# An antibody Fv against a histidine triad nucleotide-binding protein

Our starting design is an antibody Fv that sits across a helix and neighboring loops of a histidine triad nucleotide-binding protein from Bacillota. Every structure and binding effect here, however plausible, is computed rather than measured.

Target: MDCLFCKIVAGEIPSKIVYEDDLILGFQDISPVAPFHTLFITKAHYANINELSHQPEELAALFAAIRKYTLHEGLADDGFRVVSNTGLRAQQSVNHVHIHVIGGRDLQWPPG

Starting design: VH: DVQLKQSGPGLVQPSQSLSITCTVSGFSLTNYAMHWVRQSPGKGLEWLGVIWRNGRTTYNAAFISRLTISKDNSKSQVFFKMNSLQANDTGIYYCGRMFGIRGLDYWGQGTSVTVSS VL: DIQMTQTTSSLSASLGDRVTISCRASQDIYNDLNWYQQKPDGTVKLLIYYAKYLESGVPSRFSGSGSGTDYSLTISNLEQEDIATYFCQQDLEYPLTFGGGTKLEIK

Predicted starting complex, target first:
């Protein structure tokens, strides 16, 4: 598989893992934009959230992982933002679905 | 080599304050939340509170009026202070580290506290 | 608050036995359940997290199972070092809460 995130799941590329279960991997973004900037991905390869939407168990697992992580990092009380970029105009750079979890500072509106 | 070492007195007079220091090694307090749990004969294990990586705290509502948790990241120390101790506060007090979904993966050795009534 | 119940407070078994310790939550906790071992000297170790994952360094004779409100810790091939009190704990929400413990003794 030529997917960067599939290689991270396989352990072929190192990452700072902060969450893992049977379906989901969470790891620190290498270029963080906030004190907390974590990527949550399905271990199985799907290109984006639209493709993932056909997989209800994995979709639910992804957000359950984010819930558990944000609860135990104190972000649920502090506040956080989730971002999923789909397609070139949204600046998706890796074609493996991932959710950015961003927090630990005041976040601005609008997002883009 | 993760270690959590607790210090503090084991004997406390009624209405006095309890202070325990949890000194950690093998990890940074800026990367992990630190929790406090006690064990008493009457109520078993009770979660008391947490100090988050960024220094914010969350307390069990039953203890919030008399409990203070703080830390010094540079000294690798977490401080537990509970005021107005009574006989039913007798028990063993633990600090514990939490990482992600793993629960409390490392515990201190415990501090036995006796409050004579 | 979520109440955690271990109805068996004490259990005796022989070396080599298979032992199952039960834990019930007052509501669905979606596998947010940990198991701890407290040795007689008071030391506490995490055994199982997220209902079924074995913590590093824990012998494979320990396993966790269950879902919803009903969870179990199983010890196969019981050994002398397994004399301890075992606690379940939910981390679905704060305050974190623990079961009353099950003390395991070997005949």
């Amino acid at each position: 598989m030529d997917c960067l995130f599939c290689k991270i799941v396989a352990g072929e590329i190192p990452s700072k893992i902060v969450y893992e279960d049977d379906l989901i991997l969470g790891f620190q973004d290498i270029s963080p934009v906030a004190p907390f900037h974590t990527l949550f991905i399905t271990k199985a390869h799907y290109a984006n959230i639209n493709e993932l939407s056909h997989q209800p168990e994995e979709l639910a697992a992804l957000f359950a992982a984010i819930r558990k992580y944000t609860l135990h990092e104190g972000l649920a009380d502090d506040g956080f933002r989730v971002v999923s970029n789909t397609g070139l105009r949204a600046q998706q750079s890796v074609n493996h679905v991932h959710i950015h979890v961003i927090g630990g500072r005041d976040l601005q509106w609008p997002p883009g | 080599d993760v270690q959590l070492k607790q210090s503090g007195p084991g004997l406390v007079q009624p209405s006095q304050s309890l202070s325990i220091t949890c000194t950690v090694s093998g990890f940074s307090l800026t990367n992990y939340a630190m929790h406090w749990v006690r064990q008493s004969p009457g109520k078993g294990l009770e979660w008391l509170g947490v100090i988050w990586r960024n220094g914010r705290t969350t307390y069990n509502a039953a203890f919030i009026s008399r409990l203070t948790i703080s830390k010094d990241n540079s000294k690798s120390q977490v401080f537990f202070k509970m005021n107005s101790l009574q006989a039913n506060d007798t028990g063993i007090y633990y600090c514990g580290r939490m990482f992600g979904i793993r629960g409390l993966d490392y515990w201190g050795q415990g501090t036995s506290v006796t409050v004579s009534s | 608050d979520i109440q955690m119940t271990q109805t068996t407070s004490s259990l005796s078994a022989s070396l080599g036995d298979r032992v199952t310790i039960s834990c019930r939550a007052s509501q669905d906790i979606y596998n947010d359940l940990n198991w701890y071992q407290q040795k007689p000297d008071g030391t506490v170790k995490l055994l199982i997290y997220y209902a079924k994952y074995l913590e590093s360094g824990v012998p494979s004779r320990f396993s966790g199972s269950g879902s919803g409100t009903d969870y179990s810790l199983t010890i196969s091939n019981l050994e002398q070092e397994d004399i301890a009190t075992y606690f379940c704990q939910q981390d679905l929400e704060y305050p974190l809460t623990f079961g009353g413990g099950t003390k395991l003794e070997i005949k």

Binder residues carry H: for the heavy chain or L: for the light, and target residues have no prefix. Numbering runs sequentially along each chain.

Target H72 lies in the middle, surrounded by H:W52, H:M98, L:D91 and L:Y94. To one side, L:D32 pairs with the basic R67 and K68. To the other, H:R53 and H:R56 pair with the acidic E73 and D78. Each candidate is made from, and compared with, the best design so far, the incumbent.

## Around H72 and its charged flanks

Is H:R56Y good or bad for binding? Bad, the prediction says. The arginine forms a salt bridge with D78 and a hydrogen bond to the G74 backbone. The candidate cannot be placed reliably, but losing a positive charge beside an aspartate is a likely cost.

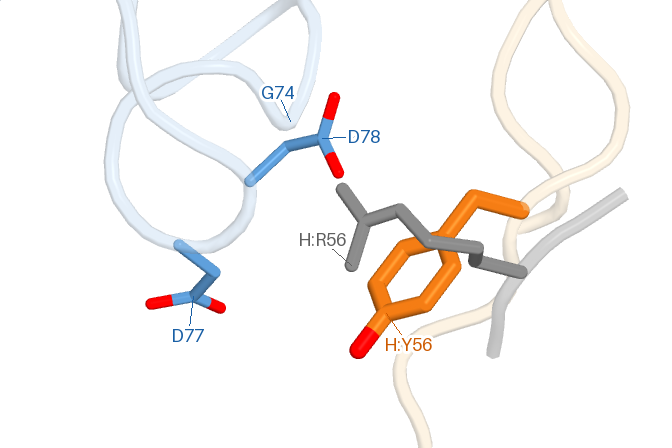
H:R56Y near G74, D77 and D78, with the old side chain gray, the new one orange and target residues blue. Throughout, dashed lines are the polar contacts of just the one model drawn; some don't hold up in repeat predictions, and the text doesn't count them.

What's the binding verdict on L:Y94W? Unfavorable, with much weaker predicted binding. The tyrosine rests against L71 and H72 and hydrogen-bonds to the histidine. No dependable structure emerges with tryptophan, whose larger ring may not fit here.

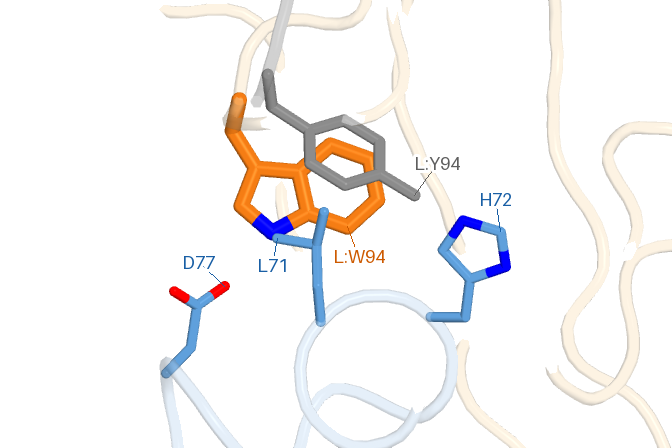
L:Y94W beside L71, H72 and D77.

Would H:W52S + H:M98L + H:F99W + L:K52N be a step backward? Yes, modelled binding worsens greatly. In the incumbent, H:W52 covers H72, E73 and G74, H:M98 meets H72, H:F99 grazes I17, and L:K52 pairs with D22. Serine could hardly cover as much as tryptophan, but the new contacts are uncertain and we cannot single out one change.

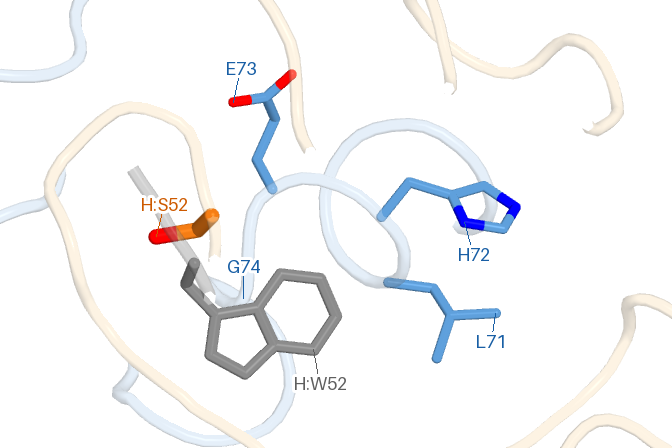
H:W52S beside L71, H72, E73 and G74.

Does L:L92W help or hurt? It hurts predicted binding. The leucine hydrogen-bonds to R67 through its backbone, which tryptophan could also do. Without a trustworthy placement for the candidate, the contacts leave this loss unexplained.

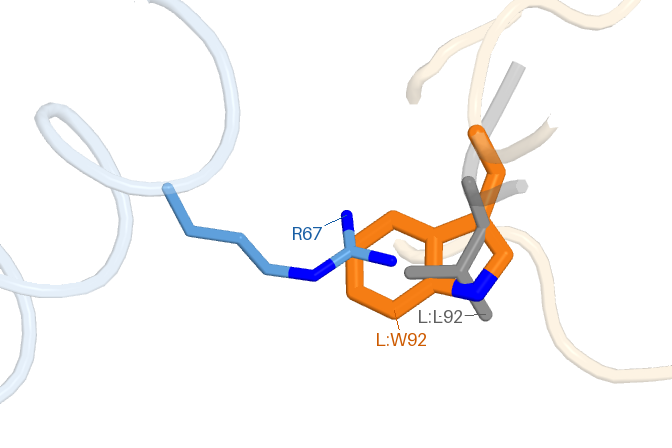
L:L92W beside R67.

How should we judge H:A33G + H:F99I + L:Y53L + L:L92V? Unfavorably: computed binding is far weaker. H:A33 and H:F99 only brush the target, and L:L92 bonds through its backbone, whereas L:Y53 lies against D21 and D22 and hydrogen-bonds to D22. Losing that tyrosine is one possible cause, though it is not tested alone and the new arrangement is unclear.

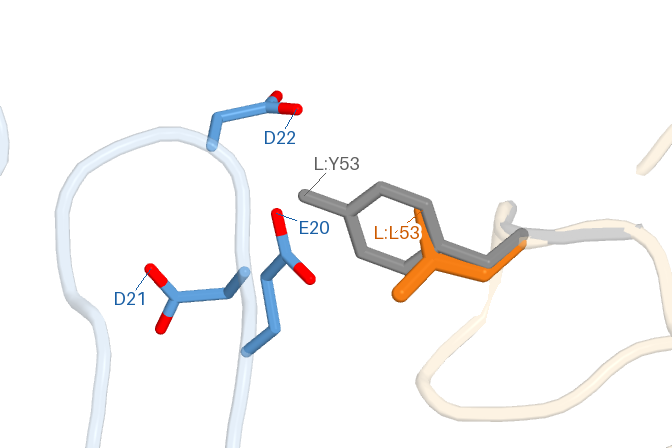
L:Y53L near E20, D21 and D22, with the candidate laid onto the incumbent's pose.

Would L:D32A set the binder back? Yes, predicted binding falls sharply. The aspartate forms salt bridges with R67 and K68. We have no reliable view of the alanine, but it cannot supply that charge, which suggests this basic patch needs an acidic partner.

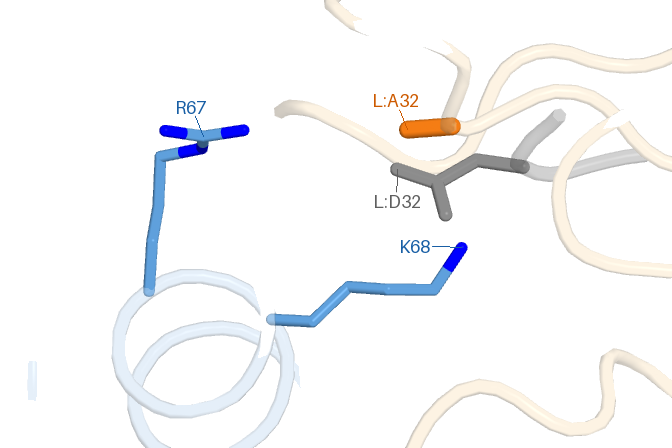
L:D32A beside R67 and K68.

Good or bad for binding: L:Y94D? Very bad, as modelled, and with no clear placement. A short, charged side chain replaces the ring against L71 and H72. Carboxylates are costly to pull out of water, so one may be unwelcome beside the leucine.

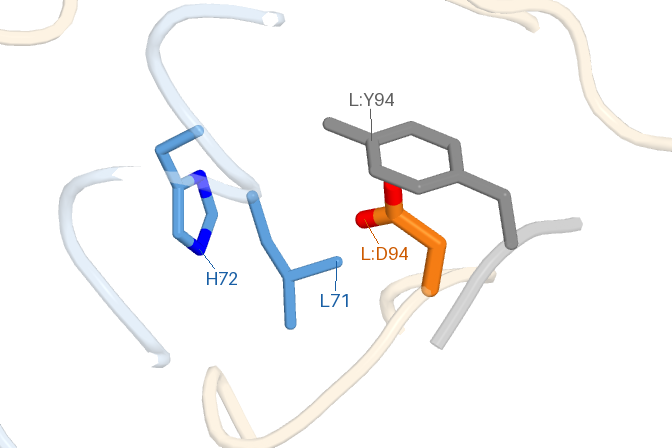
L:Y94D beside L71 and H72.

What's the verdict on H:W52F + L:Y53K + L:E93D + L:Y94F? Favorable: predicted binding is stronger, and this candidate becomes the incumbent. H:F52 still covers H72, E73 and G74, while L:F94 stays against L71 and H72 without the hydrogen bond. L:K53 trades D21 and D22 for a salt bridge with E20. Where L:E93 only grazes L71, L:D93 pairs with R67.

Elsewhere, H:N54 reaches F36, H:R56 reaches D77 and H:F99 reaches V18. Meanwhile L:D32 gives up its bridge to R67, H:M98 its packing against H72, and H:R56 its bond to G74. All four changes carry forward, and none can take sole credit.

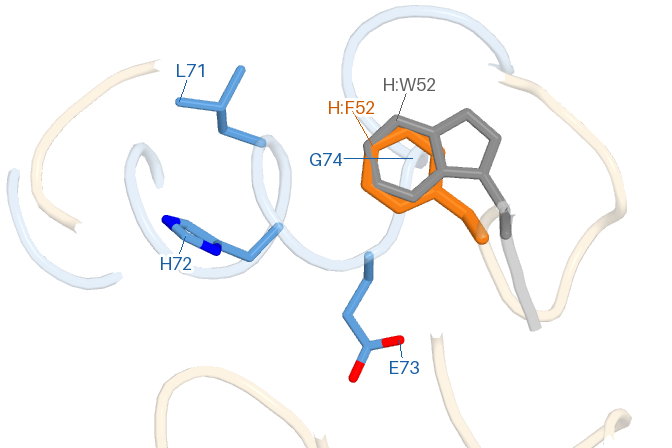
H:W52F beside L71, H72, E73 and G74.

## From R67 to D78

Would L:D93Q be a step backward? Yes, a large one in predicted binding. Glutamine is longer and neutral, so it cannot keep the aspartate's salt bridge with R67. The candidate's placement is uncertain, but the result suggests that this pairing matters.

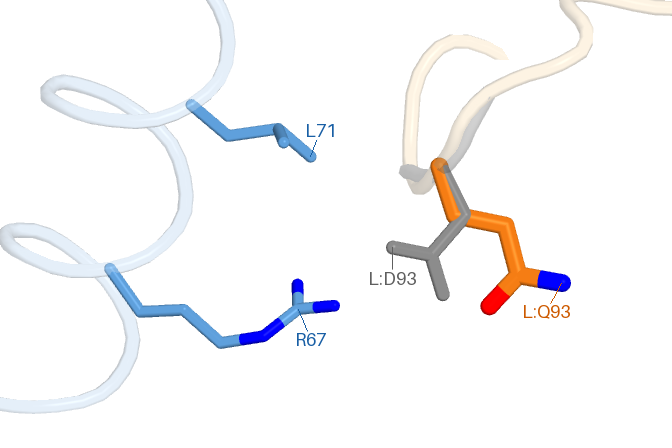
L:D93Q near R67 and L71, with the candidate laid onto the incumbent's pose.

Is H:F52L + H:I101Y + L:D91Y + L:F94V good or bad? Neither, by prediction, so the incumbent stays. H:L52 only skims the phenylalanine's patch, L:Y91 and L:V94 lose steady contact with the target, and H:R53 loses its bridge to E73. However, H:Y101 keeps most of the isoleucine's packing and adds a backbone-to-backbone hydrogen bond with V18, while H:N54 bonds to D78. Gains and losses may cancel.

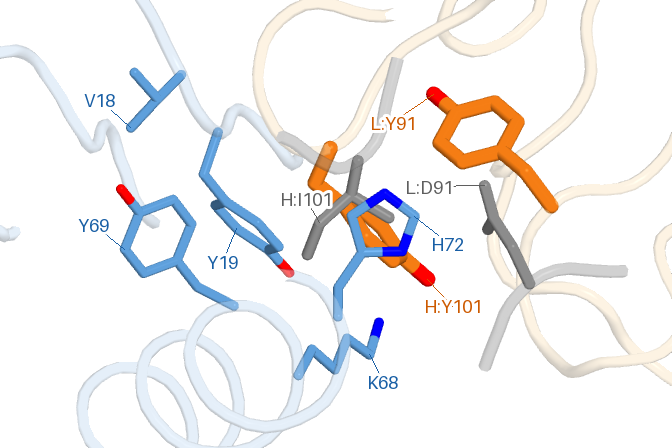
H:I101Y + L:D91Y among V18, Y19, K68, Y69 and H72.

What's the binding verdict on H:R56K? Indifferent: computed binding hardly moves, and arginine stays. Lysine drops the contact with D77 but keeps the salt bridge to D78. Set beside the earlier tyrosine, this suggests that positive charge matters more here than exact shape.

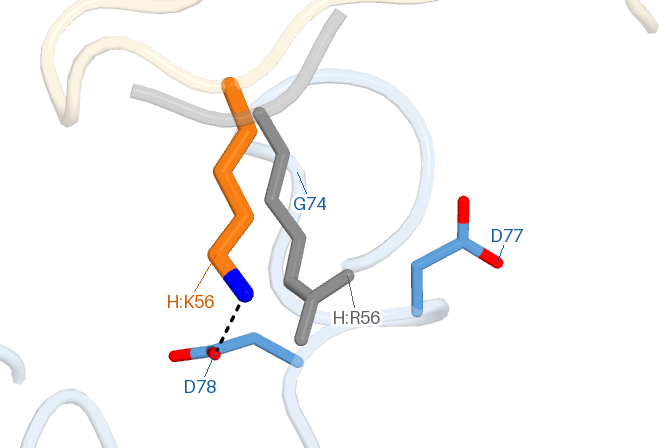
H:R56K near G74, D77 and D78.

Does H:F99W + H:G100H + H:I101K + L:Y50E lose ground? Yes, expected binding is far worse. In the incumbent, H:F99 meets V18, H:G100 lightly touches the target, H:I101 nestles among Y19, K68, Y69 and H72, and L:Y50 lies against D21. Lysine near K68 and glutamate near D21 could each be repelled, though with simultaneous changes and no dependable structure this remains a guess.

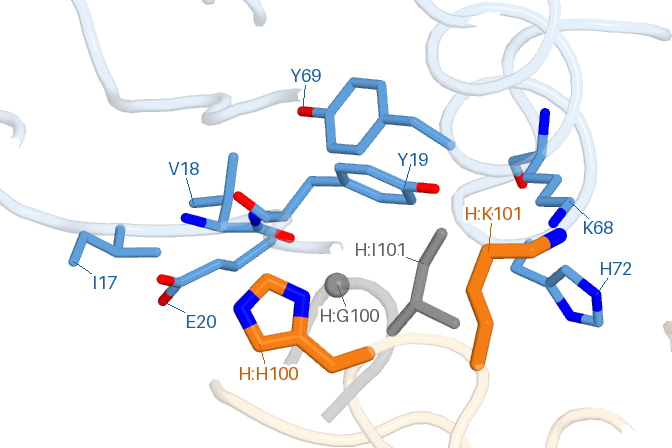
H:I101K + H:G100H among V18, Y19, K68, Y69 and H72.

Is L:L92W good or bad on the present incumbent? Neither, the prediction says, and leucine stays. Here the leucine only brushes R67, K68, L71 and H72. Tryptophan leans on R67 and bonds to it through its backbone, but packing is lost between H:R56 and D77 and between L:K53 and E20. The same change scores worse on the starting design, so its effect appears to depend on the surrounding residues.

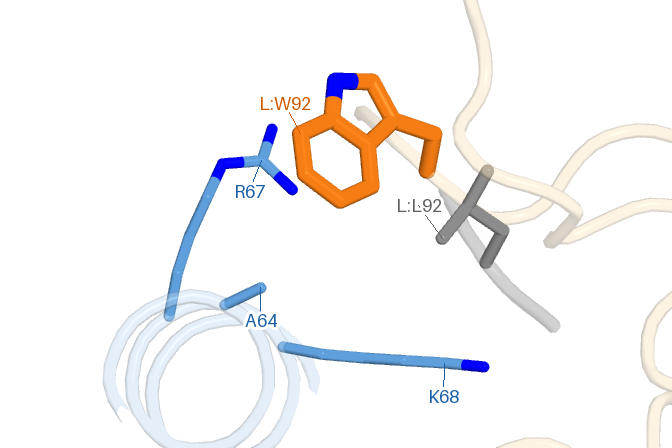
L:L92W beside A64, R67 and K68.

And the verdict on L:L92Y? Favorable, with stronger modelled binding, so it joins the incumbent. Like tryptophan, tyrosine turns a glancing touch into packing and a backbone hydrogen bond with R67. L:D91 also regains a salt bridge with K68, although L:K53 loses its packing against E20. The smaller ring may be easier for its neighbors to accommodate than tryptophan's.

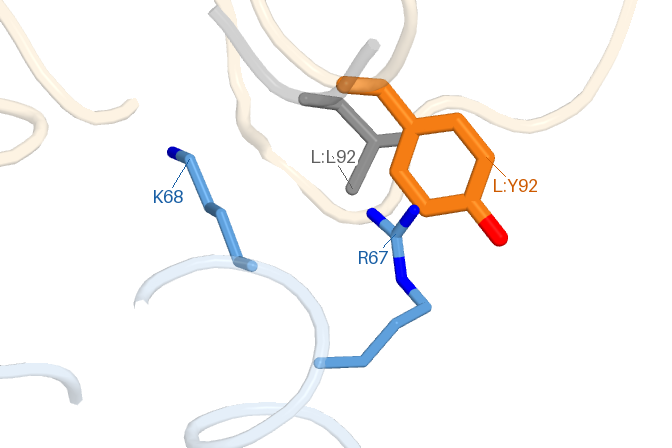
L:L92Y beside R67 and K68.

## The surface from K68 to G74

Would H:G100V be a step backward? No, it is a large step forward in predicted binding, and it is kept. Glycine only grazes V18, H72 and E73, whereas valine presses against Y69 and E73 and hydrogen-bonds to H72 through its backbone. H:N54 gains a bond to the E73 backbone and H:R56 a salt bridge with D77, though the bridge from L:D91 to K68 goes. Valine plausibly fills space that glycine leaves empty, and it may stiffen the loop.

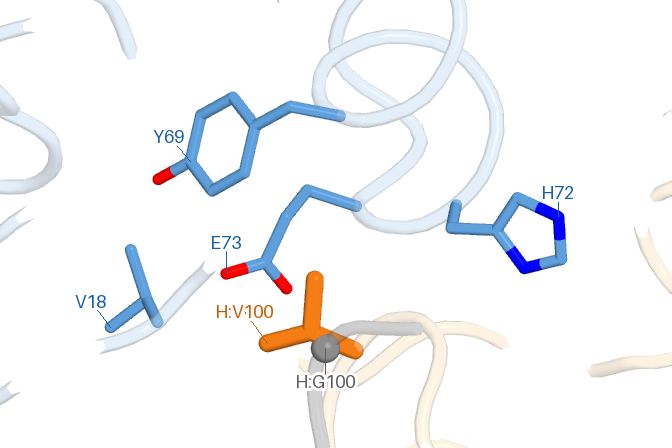
H:G100V among V18, Y69, H72 and E73.

Good or bad: H:F52P + H:F99V + H:V100I + L:K53L? Very bad for computed binding. H:I100 reaches more of the target than valine but lacks its backbone bond to H72. Proline keeps only E73 from the phenylalanine's span of L71 to G74, and neither H:V99 nor L:L53 holds a steady contact. Wider packing at one position apparently does not offset the losses around it.

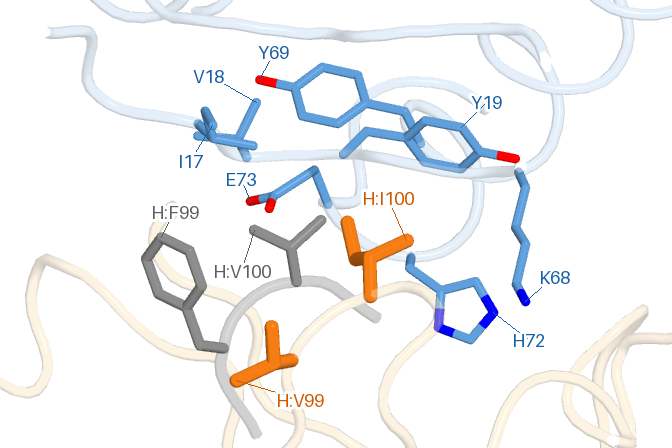
H:V100I + H:F99V among V18, Y19, K68, Y69, H72 and E73.

How does the verdict fall on L:D32V? Unfavorably, with far weaker predicted binding. Valine still touches K68 but cannot form the aspartate's salt bridge, and L:Y92 loses its backbone bond to R67. Together with the alanine result, this points to a need for charge that nonpolar contact does not meet.

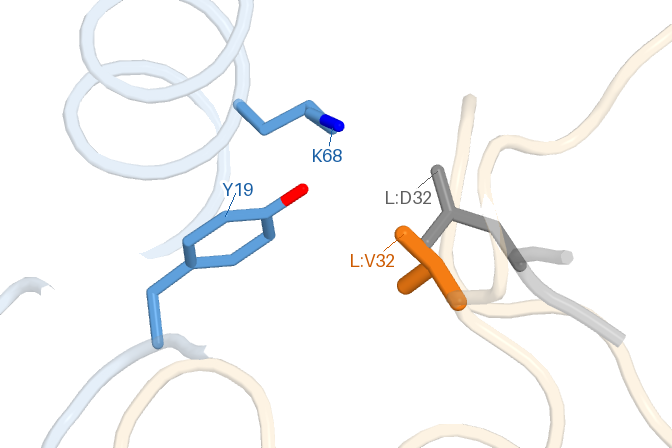
L:D32V near Y19 and K68.

Would H:F52V set this binder back? Yes, modelled binding worsens greatly. The ring spans L71, H72, E73 and G74, while valine reaches only E73. In the same loop, H:R53 loses packing against E73, H:N54 its bond to the G74 backbone, and H:R56 its bridge to D77. The ring may therefore help seat the whole loop in this design.

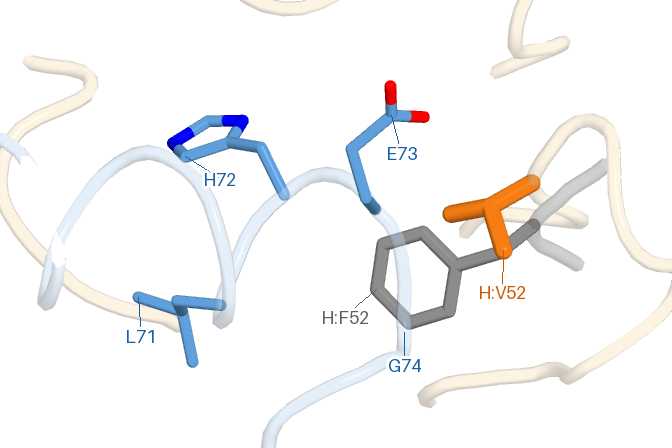
H:F52V beside L71, H72, E73 and G74.

## The whole interface

The best design carries H:W52F + H:G100V + L:Y53K + L:L92Y + L:E93D + L:Y94F. It is predicted to bind far better than the start, and its interface is modelled with confidence.

Final design: VH: DVQLKQSGPGLVQPSQSLSITCTVSGFSLTNYAMHWVRQSPGKGLEWLGVIFRNGRTTYNAAFISRLTISKDNSKSQVFFKMNSLQANDTGIYYCGRMFVIRGLDYWGQGTSVTVSS VL: DIQMTQTTSSLSASLGDRVTISCRASQDIYNDLNWYQQKPDGTVKLLIYYAKKLESGVPSRFSGSGSGTDYSLTISNLEQEDIATYFCQQDYDFPLTFGGGTKLEIK

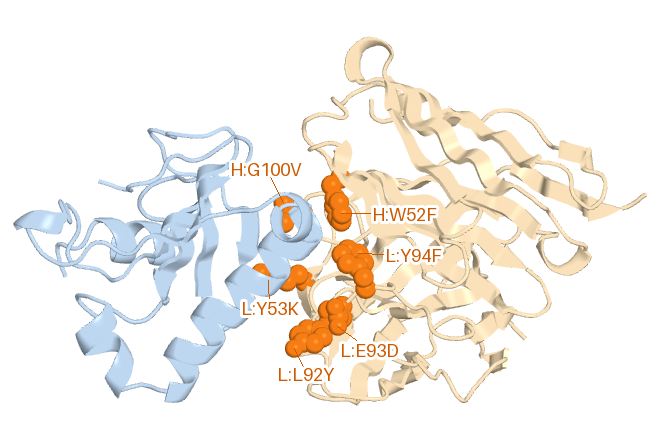
The final complex, with the target pale blue, the binder pale orange and side chains that differ from the start as orange spheres.

So what does this target want? Around H72, the predictions favor fitted nonpolar side chains: phenylalanines at H:52 and L:94, isoleucine at H:101, and especially valine in place of glycine at H:100. The rings are not absolute requirements, since leucine at H:52 and valine at L:94 hold level within one combination.

On the flanks, the predictions favor complementary charge. That means aspartates at L:32 and L:93 facing K68 and R67, tyrosine at L:92 lying against those basic residues, and arginine or lysine at H:56 facing D78. H:R53 pairs with E73, though no candidate changes it.

They disfavor neutralizing L:32, L:93 or H:56, shrinking H:52 to valine, and placing tryptophan or aspartate at L:94.